# Reshaping an antibody against a thioredoxin family protein

The target was a thioredoxin family protein from an Armatimonadota bacterium, and the sequence used may be just one domain of it. The site considered here spans neighbouring helices, a loop and a strand, and mixes charged and hydrophobic side chains.

Target sequence: MLIIRVYGPGCSRCEKAFDTMDEALTQAGVEGRIEKVSDVQEMVRAAVIATPVIEIDGRVVCRGRTPGVSEAVTWIMNAAAQEE

Starting antibody Fv, heavy and light chains: VH: QVQLVQSGAEVKKPGASVKVSCKASGYDFTSSAISWVRQAPGQGIEWMGWIYIRSGRTNYAQKVQGRVTMTTDRSTSTAYMDLRSLRSDDTAVYYCAREGRIYDGRVAIRNGLDVWGQGTTVTVSS VL: DVVMTQSPLSLPVTLGQPASISCRSSQSSLNPFGKLFLNWFQQRPGQSPRRLIYKASNRASGVPDRFSGSGSGTDFTLKISRVEAEDVGFYYCMQHFLGTLTFGGGTKVEIK

Predicted starting complex, target first:
Amino acid sequence: MLIIRVYGPGCSRCEKAFDTMDEALTQAGVEGRIEKVSDVQEMVRAAVIATPVIEIDGRVVCRGRTPGVSEAVTWIMNAAAQEE
Amino acid sequence: QVQLVQSGAEVKKPGASVKVSCKASGYDFTSSAISWVRQAPGQGIEWMGWIYIRSGRTNYAQKVQGRVTMTTDRSTSTAYMDLRSLRSDDTAVYYCAREGRIYDGRVAIRNGLDVWGQGTTVTVSS
Amino acid sequence: DVVMTQSPLSLPVTLGQPASISCRSSQSSLNPFGKLFLNWFQQRPGQSPRRLIYKASNRASGVPDRFSGSGSGTDFTLKISRVEAEDVGFYYCMQHFLGTLTFGGGTKVEIK
Repeated sequence: MLIIRVYGPGCSRCEKAFDTMDEALTQAGVEGRIEKVSDVQEMVRAAVIATPVIEIDGRVVCRGRTPGVSEAVTWIMNAAAQEE
Repeated sequence: QVQLVQSGAEVKKPGASVKVSCKASGYDFTSSAISWVRQAPGQGIEWMGWIYIRSGRTNYAQKVQGRVTMTTDRSTSTAYMDLRSLRSDDTAVYYCAREGRIYDGRVAIRNGLDVWGQGTTVTVSS
Repeated sequence: DVVMTQSPLSLPVTLGQPASISCRSSQSSLNPFGKLFLNWFQQRPGQSPRRLIYKASNRASGVPDRFSGSGSGTDFTLKISRVEAEDVGFYYCMQHFLGTLTFGGGTKVEIK
């Protein structure tokens, strides 16, 4: 199961990033878990500077912007292939 | 109780259009996607497409691309499938099915096609 | 295009005996996953489909333990350990690939 984390304080770009990753999981048909990370101490520990930050299985794939759905599908498919 | 309830049977002539509704209840409609499939008499299941409710984005099967439009009405928790330029080989039972999701406000987990509507018979005959 | 091939197309069985249904995906050479999220659906006569198995081997809620799924890569199997009269109907596999859902052609299970 993939673990996707979306770091951010809940701004509109961060919520959009969460929705995009959720839709991309649906398109990919990959089982996954998306977590919102808005706790300030967790973001500091992860060295999050520009939000949103999107992480898949511990690897940052996007910083400071909301991705497109098709690029997110590509990230998800690639990460799922490495788990298999 | 999660349910999908579809509109009633339709009889159409070739060249007409049909719009099938799918009313959702018992869950957050905007947290999911809806797939539409059909099954011709004595045949297997054919996927037509889906709609992601929150964004309104759709993905249609190639065979029906250009003839189908999938929409939603969030105020009534209803998804719609509109099929145009009907042909006799569009005669089928049409189903909606939910792309399932478990969401607790922070974590989302995908669990596809877990709830199905009862089906809507569409007959296209001259 | 992805093709899901089921066999057999028709499966007459004796009550209380096992049944086995195969599903094969054409996309193994193009699919980076090797094992995809495969679902199995049951459609009883006159009813809508219901999900039996997800993720190739997990039973959906309320599905009896006589149903089991197995397989990986391109080859998947649904087994019914002891067929009951209520198991009559059609069985379909289904797979996601690149935003597209593809159903197998179906297998009719009937009591002989």

Nothing here was measured: every structure and outcome was computed. Residues are numbered sequentially along each chain, not by an antibody scheme. Each mutant was built on the best design so far, the incumbent, and compared with it.

## CDR-H2, CDR-H3 and their light neighbours

Put simply, heavy Y52R/R101S/G105F/R110Y was predicted to make the binder stick less tightly. It added an arginine to CDR-H2, removed two from CDR-H3 and replaced a flexible glycine with a ring. Neither the starting design nor this mutant had a reliable placement on the target, so contacts could not explain the result.

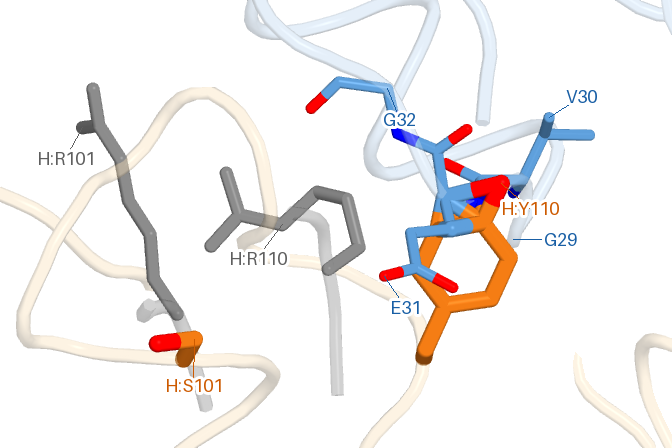
Heavy R110Y/R101S near target G29 to G32, with the old binder laid onto the new pose; old side chains are gray, new ones orange and target residues blue. Here and below, any dashes link polar atoms that lie close in one sampled model; some don't hold up in repeat predictions, and the text doesn't count them.

Should the binder carry heavy R54N/Y103M/R106Y/R110K, the modelling said, its affinity would fall. This set removed two positive charges and traded a tyrosine for flexible methionine. The binding position remained uncertain.

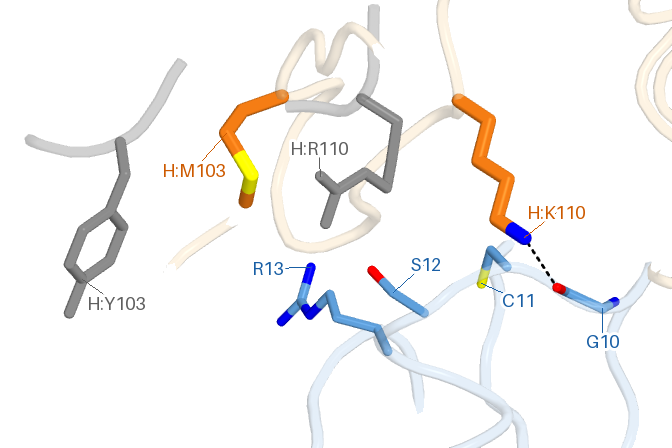
Heavy R110K/Y103M near target G10 to R13, with the old binder laid onto the new pose.

Heavy R106N/light K35S was likely a poorer binder than the incumbent, by prediction. Long, positive side chains in CDR-H3 and CDR-L1 became short and neutral, and no dependable interface appeared.

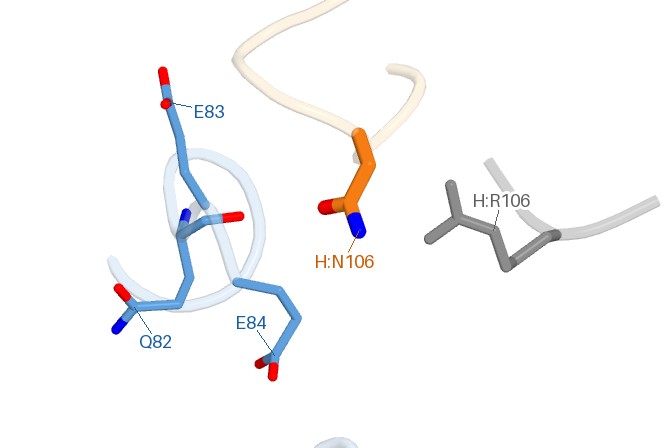
Heavy R106N near target Q82, E83 and E84, with the old binder laid onto the new pose.

The computed outcome for heavy S55T/Y103T/G105A/light G99V was a loss. Replacing two glycines may have restricted the loops, but without a trustworthy pose that remained a guess.

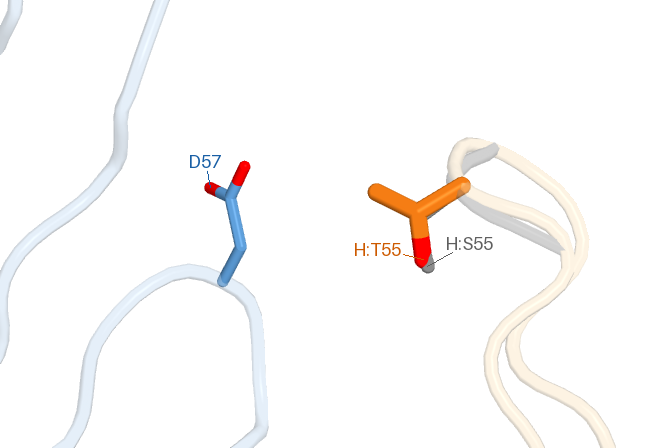
Heavy S55T near target D57, with the old binder laid onto the new pose.

Heavy R106G/light K35S was a predicted loss for binding. Like the earlier asparagine version, it removed two positive charges and gave no settled pose. Because both mutants shared light K35S, neither isolated the role of heavy R106.

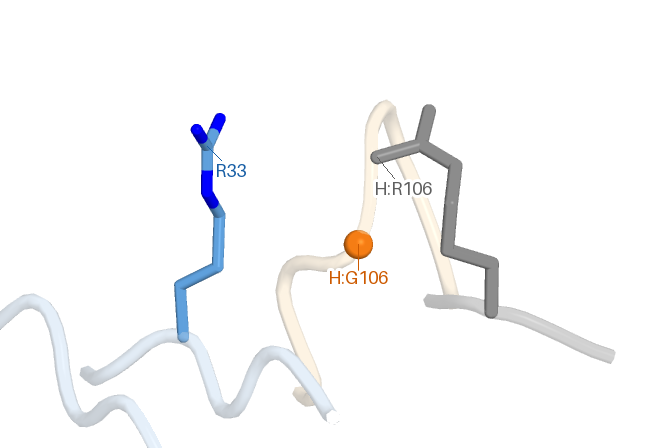
Heavy R106G near target R33, with the old binder laid onto the new pose.

With heavy Y52R/light L98P, predicted affinity decreased relative to the incumbent. A CDR-H2 ring gave way to a charge, and proline removed a backbone hydrogen-bond donor from CDR-L3. No reliable contacts showed which mattered.

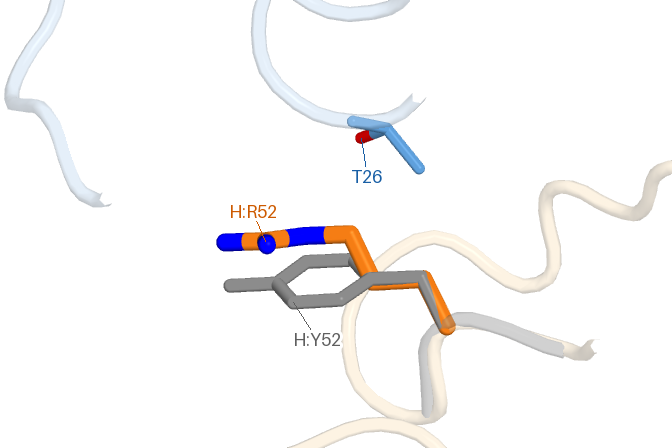
Heavy Y52R near target T26, with the old binder laid onto the new pose.

## CDR-H3 and the light loops

Heavy Y103I/V107L/light F33W/F37D made the modelled binder stick less tightly. Three changes reshaped hydrophobic side chains, while the fourth put an acid in place of a CDR-L1 ring. The docking was still too uncertain to interpret.

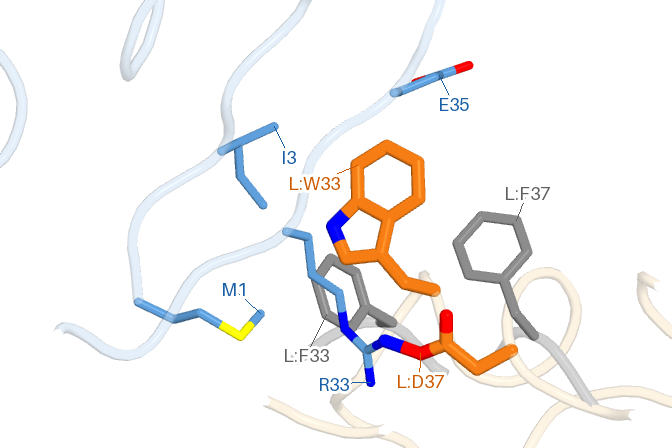
Light F33W/F37D near target M1, I3, R33 and E35, with the old binder laid onto the new pose.

If the binder carried heavy R110E/light G99M, its affinity was expected to fall. Reversing a CDR-H3 charge and adding bulk to CDR-L3 produced no credible pose, and the starting design remained the incumbent.

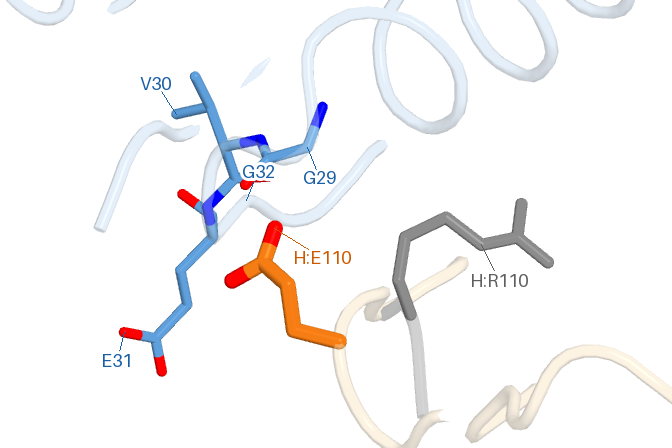
Heavy R110E near target G29 to G32, with the old binder laid onto the new pose.

Heavy A108L/light P32N was predicted to be a better binder than the incumbent. Where there had been no reliable pose, a defined interface emerged. Heavy L108, in CDR-H3, packed against target F18, D22 and I34, and formed a backbone-to-backbone hydrogen bond with I34.

Leucine reaches farther than alanine, and plausibly anchored the loop on the hydrophobic patch between the target's helix and strand. Light N32 made no lasting target contact, but losing proline could have reshaped CDR-L1, so the credit could not be divided. Both changes were carried forward.

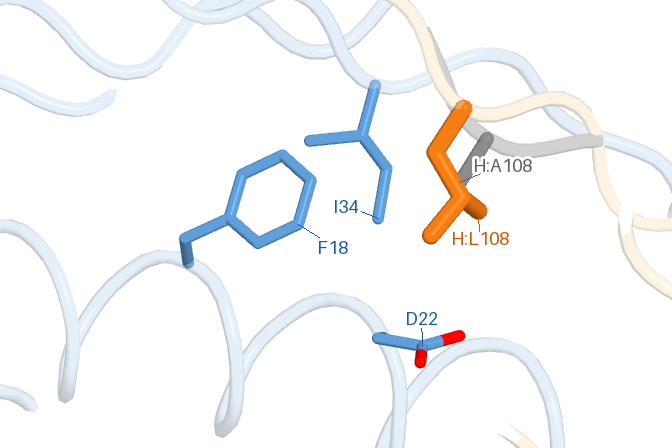
Heavy A108L with target F18, D22 and I34.

The predicted outcome for heavy R57T/I109Y/R110L/light F33Y was a large gain. In CDR-H2, heavy T57 replaced the arginine's salt bridge to target E23 with a hydrogen bond. Heavy I109 had packed on target R33; tyrosine kept that contact, added a hydrogen bond to it and reached target M1.

Heavy R110 had packed against target L25, G29 and V30, formed a salt bridge with E31 and hydrogen-bonded to the backbones of V30 and G32. Leucine gave up most of this and lay against target L25 and T26. Light F33 had touched target A81 and E84, whereas tyrosine rested on M77, A80 and A81. Elsewhere, light L98 gained a backbone hydrogen bond to target A28, and light K35 lost its salt bridge to target E84.

Three salt bridges thus vanished from a design that scored far better in the modelling. Exposed charge pairs compete with water, so snug packing may have been worth more, although no change was tested alone. All four entered the incumbent.

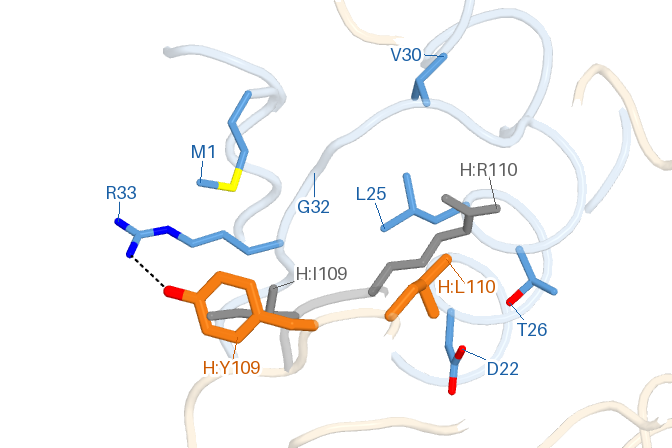
Heavy R110L/I109Y with target M1, D22, L25, T26, V30, G32 and R33.

## Around the target's loop and strand

Light F37G/L98H was a large predicted loss for binding. Light F37 had covered target G29 and V30, while light L98 had packed on target M77 and bonded to the backbone of A28. The mutant could no longer be placed reliably. Glycine offers no side chain and histidine is more polar than leucine, so both changes plausibly eroded hydrophobic contact.

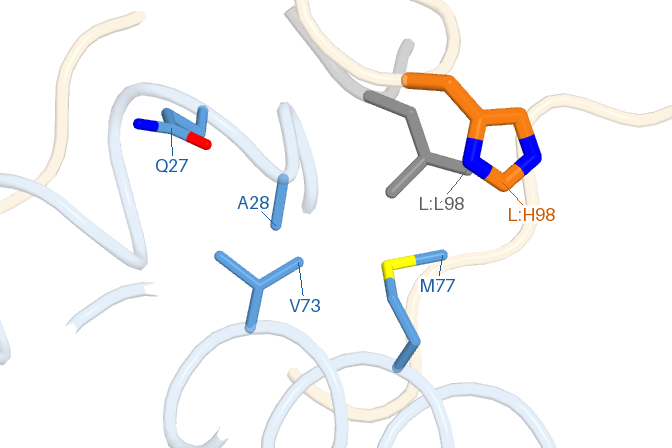
Light L98H near target Q27, A28, V73 and M77, with the mutant laid onto the earlier design's pose.

For heavy Y103W/L110W/light Y33I/G99N, computed affinity decreased sharply against the incumbent, and the pose became uncertain. Heavy Y103 had packed on target F18 and hydrogen-bonded to K36, a bond tryptophan might not reproduce. A second tryptophan may have crowded the spot beside target L25 and T26 where leucine had fitted. The light changes removed the ring from target M77, A80 and A81 and altered the glycine bonded to the backbone of target Q27. Any of these could have contributed.

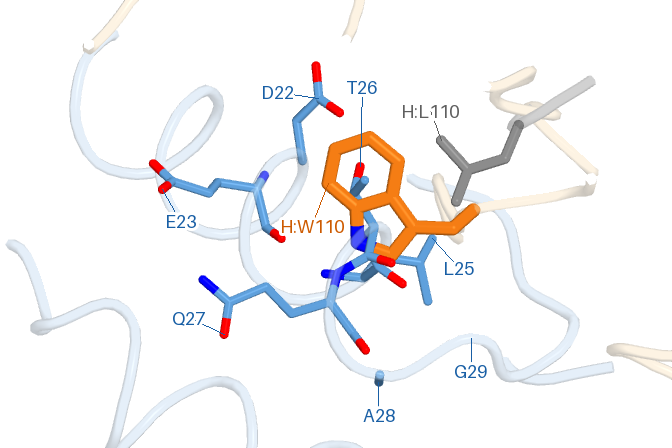
Heavy L110W near target D22, E23 and L25 to G29, with the mutant laid onto the earlier design's pose.

In plain terms, heavy L108A/Y109I/light Y33F/K35H was predicted to make the binder stick far less tightly. Three changes restored starting residues, and the dependable pose disappeared. Heavy 108 lost the side chain that had reached target F18 and I34, heavy 109 lost the tyrosine spanning target M1 and R33, and light 33 lost its hydroxyl. Light K35 had held no steady contact, which made the reversions the likelier cause.

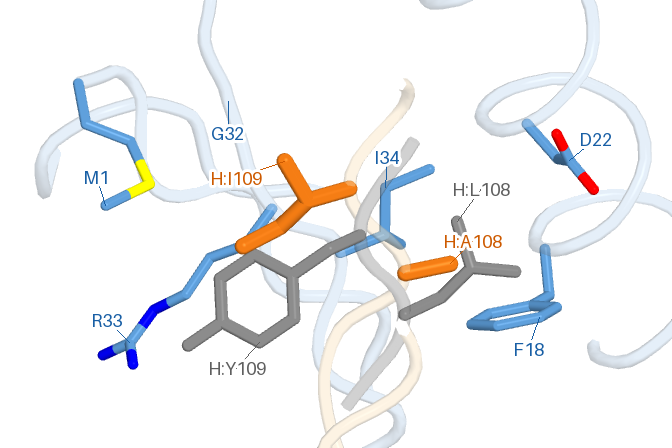
Heavy L108A/Y109I near target M1, F18, D22, G32, R33 and I34, with the mutant laid onto the earlier design's pose.

Should the binder carry heavy Y103D/Y109E/light Y33F/L98I, its affinity was predicted to fall steeply. No well-defined pose survived. Acids might have seemed good partners for target K36 and R33, but the heavy tyrosines had also packed against target F18 and M1, which a carboxylate does poorly. The light changes were chemically milder, though both residues had touched target M77 and could not be cleared.

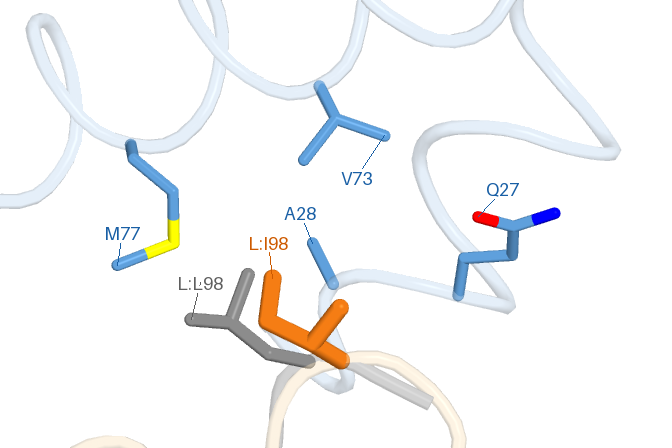
Light L98I with target Q27, A28, V73 and M77.

## The target's helical faces

Heavy V107S/light Y33I was, by computation, likely a far poorer binder than the incumbent. Heavy V107 had packed on target R33 and E35, whereas serine touched only R33. Light Y33 had spread across target M77, A80 and A81, whereas isoleucine reached only A81. Heavy Y103, though unchanged, also lost its contacts with target F18 and K36. Smaller side chains at two separate patches may have loosened the wider interface.

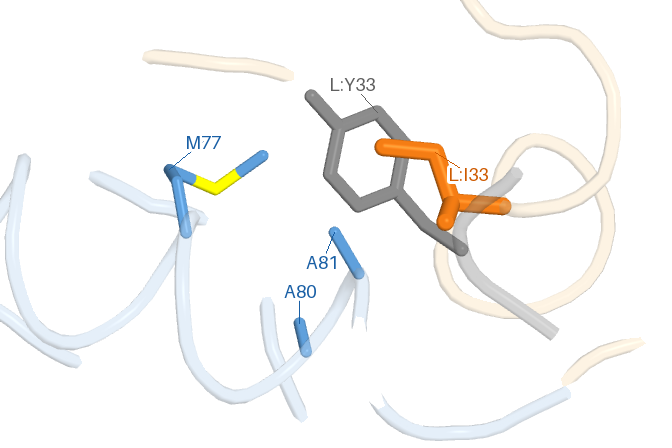
Light Y33I with target M77, A80 and A81.

The modelled outcome for heavy Y52K/E99G/light N32R/G34S was a large loss, with no reliable placement. Heavy Y52 had lain across target D22, E23 and T26 and hydrogen-bonded to D22; heavy E99 had packed on T26. Lysine suited the acidic surface in charge, but probably could not replace the ring's broad contact. Light N32 had only grazed target A81 and light G34 had no regular partner, though changing them could have bent CDR-L1.

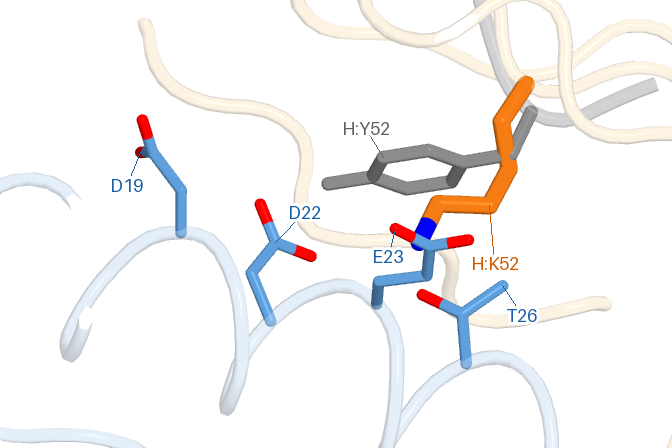
Heavy Y52K near target D19, D22, E23 and T26, with the mutant laid onto the earlier design's pose.

## What this target wants from a binder

The best design overall carried heavy R57T/A108L/I109Y/R110L and light P32N/F33Y. It was predicted to bind far better than the start, with moderate confidence in its interface.

Final sequences: VH: QVQLVQSGAEVKKPGASVKVSCKASGYDFTSSAISWVRQAPGQGIEWMGWIYIRSGTTNYAQKVQGRVTMTTDRSTSTAYMDLRSLRSDDTAVYYCAREGRIYDGRVLYLNGLDVWGQGTTVTVSS VL: DVVMTQSPLSLPVTLGQPASISCRSSQSSLNNYGKLFLNWFQQRPGQSPRRLIYKASNRASGVPDRFSGSGSGTDFTLKISRVEAEDVGFYYCMQHFLGTLTFGGGTKVEIK

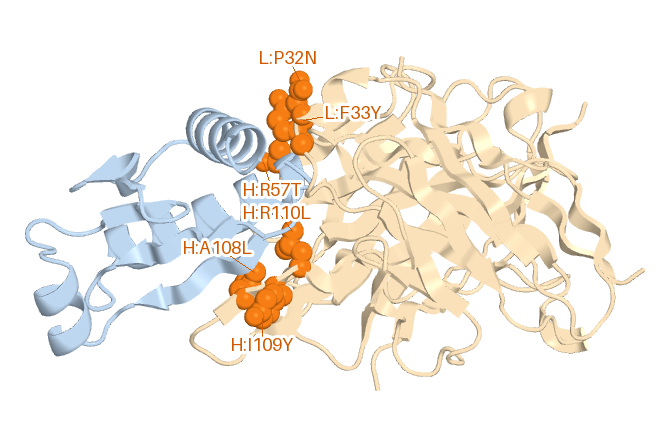
The whole final complex, with the target pale blue, the binder pale orange and side chains that differ from the start as orange spheres.

The predictions favored a hydrophobic stretch of CDR-H3 along the target's helix and strand. This meant valine at heavy 107 against target R33 and E35, leucine at heavy 108 against F18 and I34, and leucine at heavy 110 against L25 and T26. Tyrosines at heavy 52, 103 and 109 combined packing with hydrogen bonds to target D22, K36 and R33, respectively.

Polar contacts surrounded this core. Heavy R54 and R101 paired with the target's acidic D19 and D22 patch, heavy R106 with target E35 and E42, and the hydroxyls of heavy S55 and T57 with target E23. On the light side, the favored design put rings at 33 and 37 over the target's last helix and its G29 and V30 loop. Light F97 and L98 met target M77, while light L98 and G99 bonded to the target's backbone.

The predictions disfavored combinations that shrank these packing residues, replaced the tyrosines with charges or crowded the interface with tryptophan. Since changes always came in groups, each positional preference remained an inference, but the pattern favored well-fitted side chains over extra charge pairs.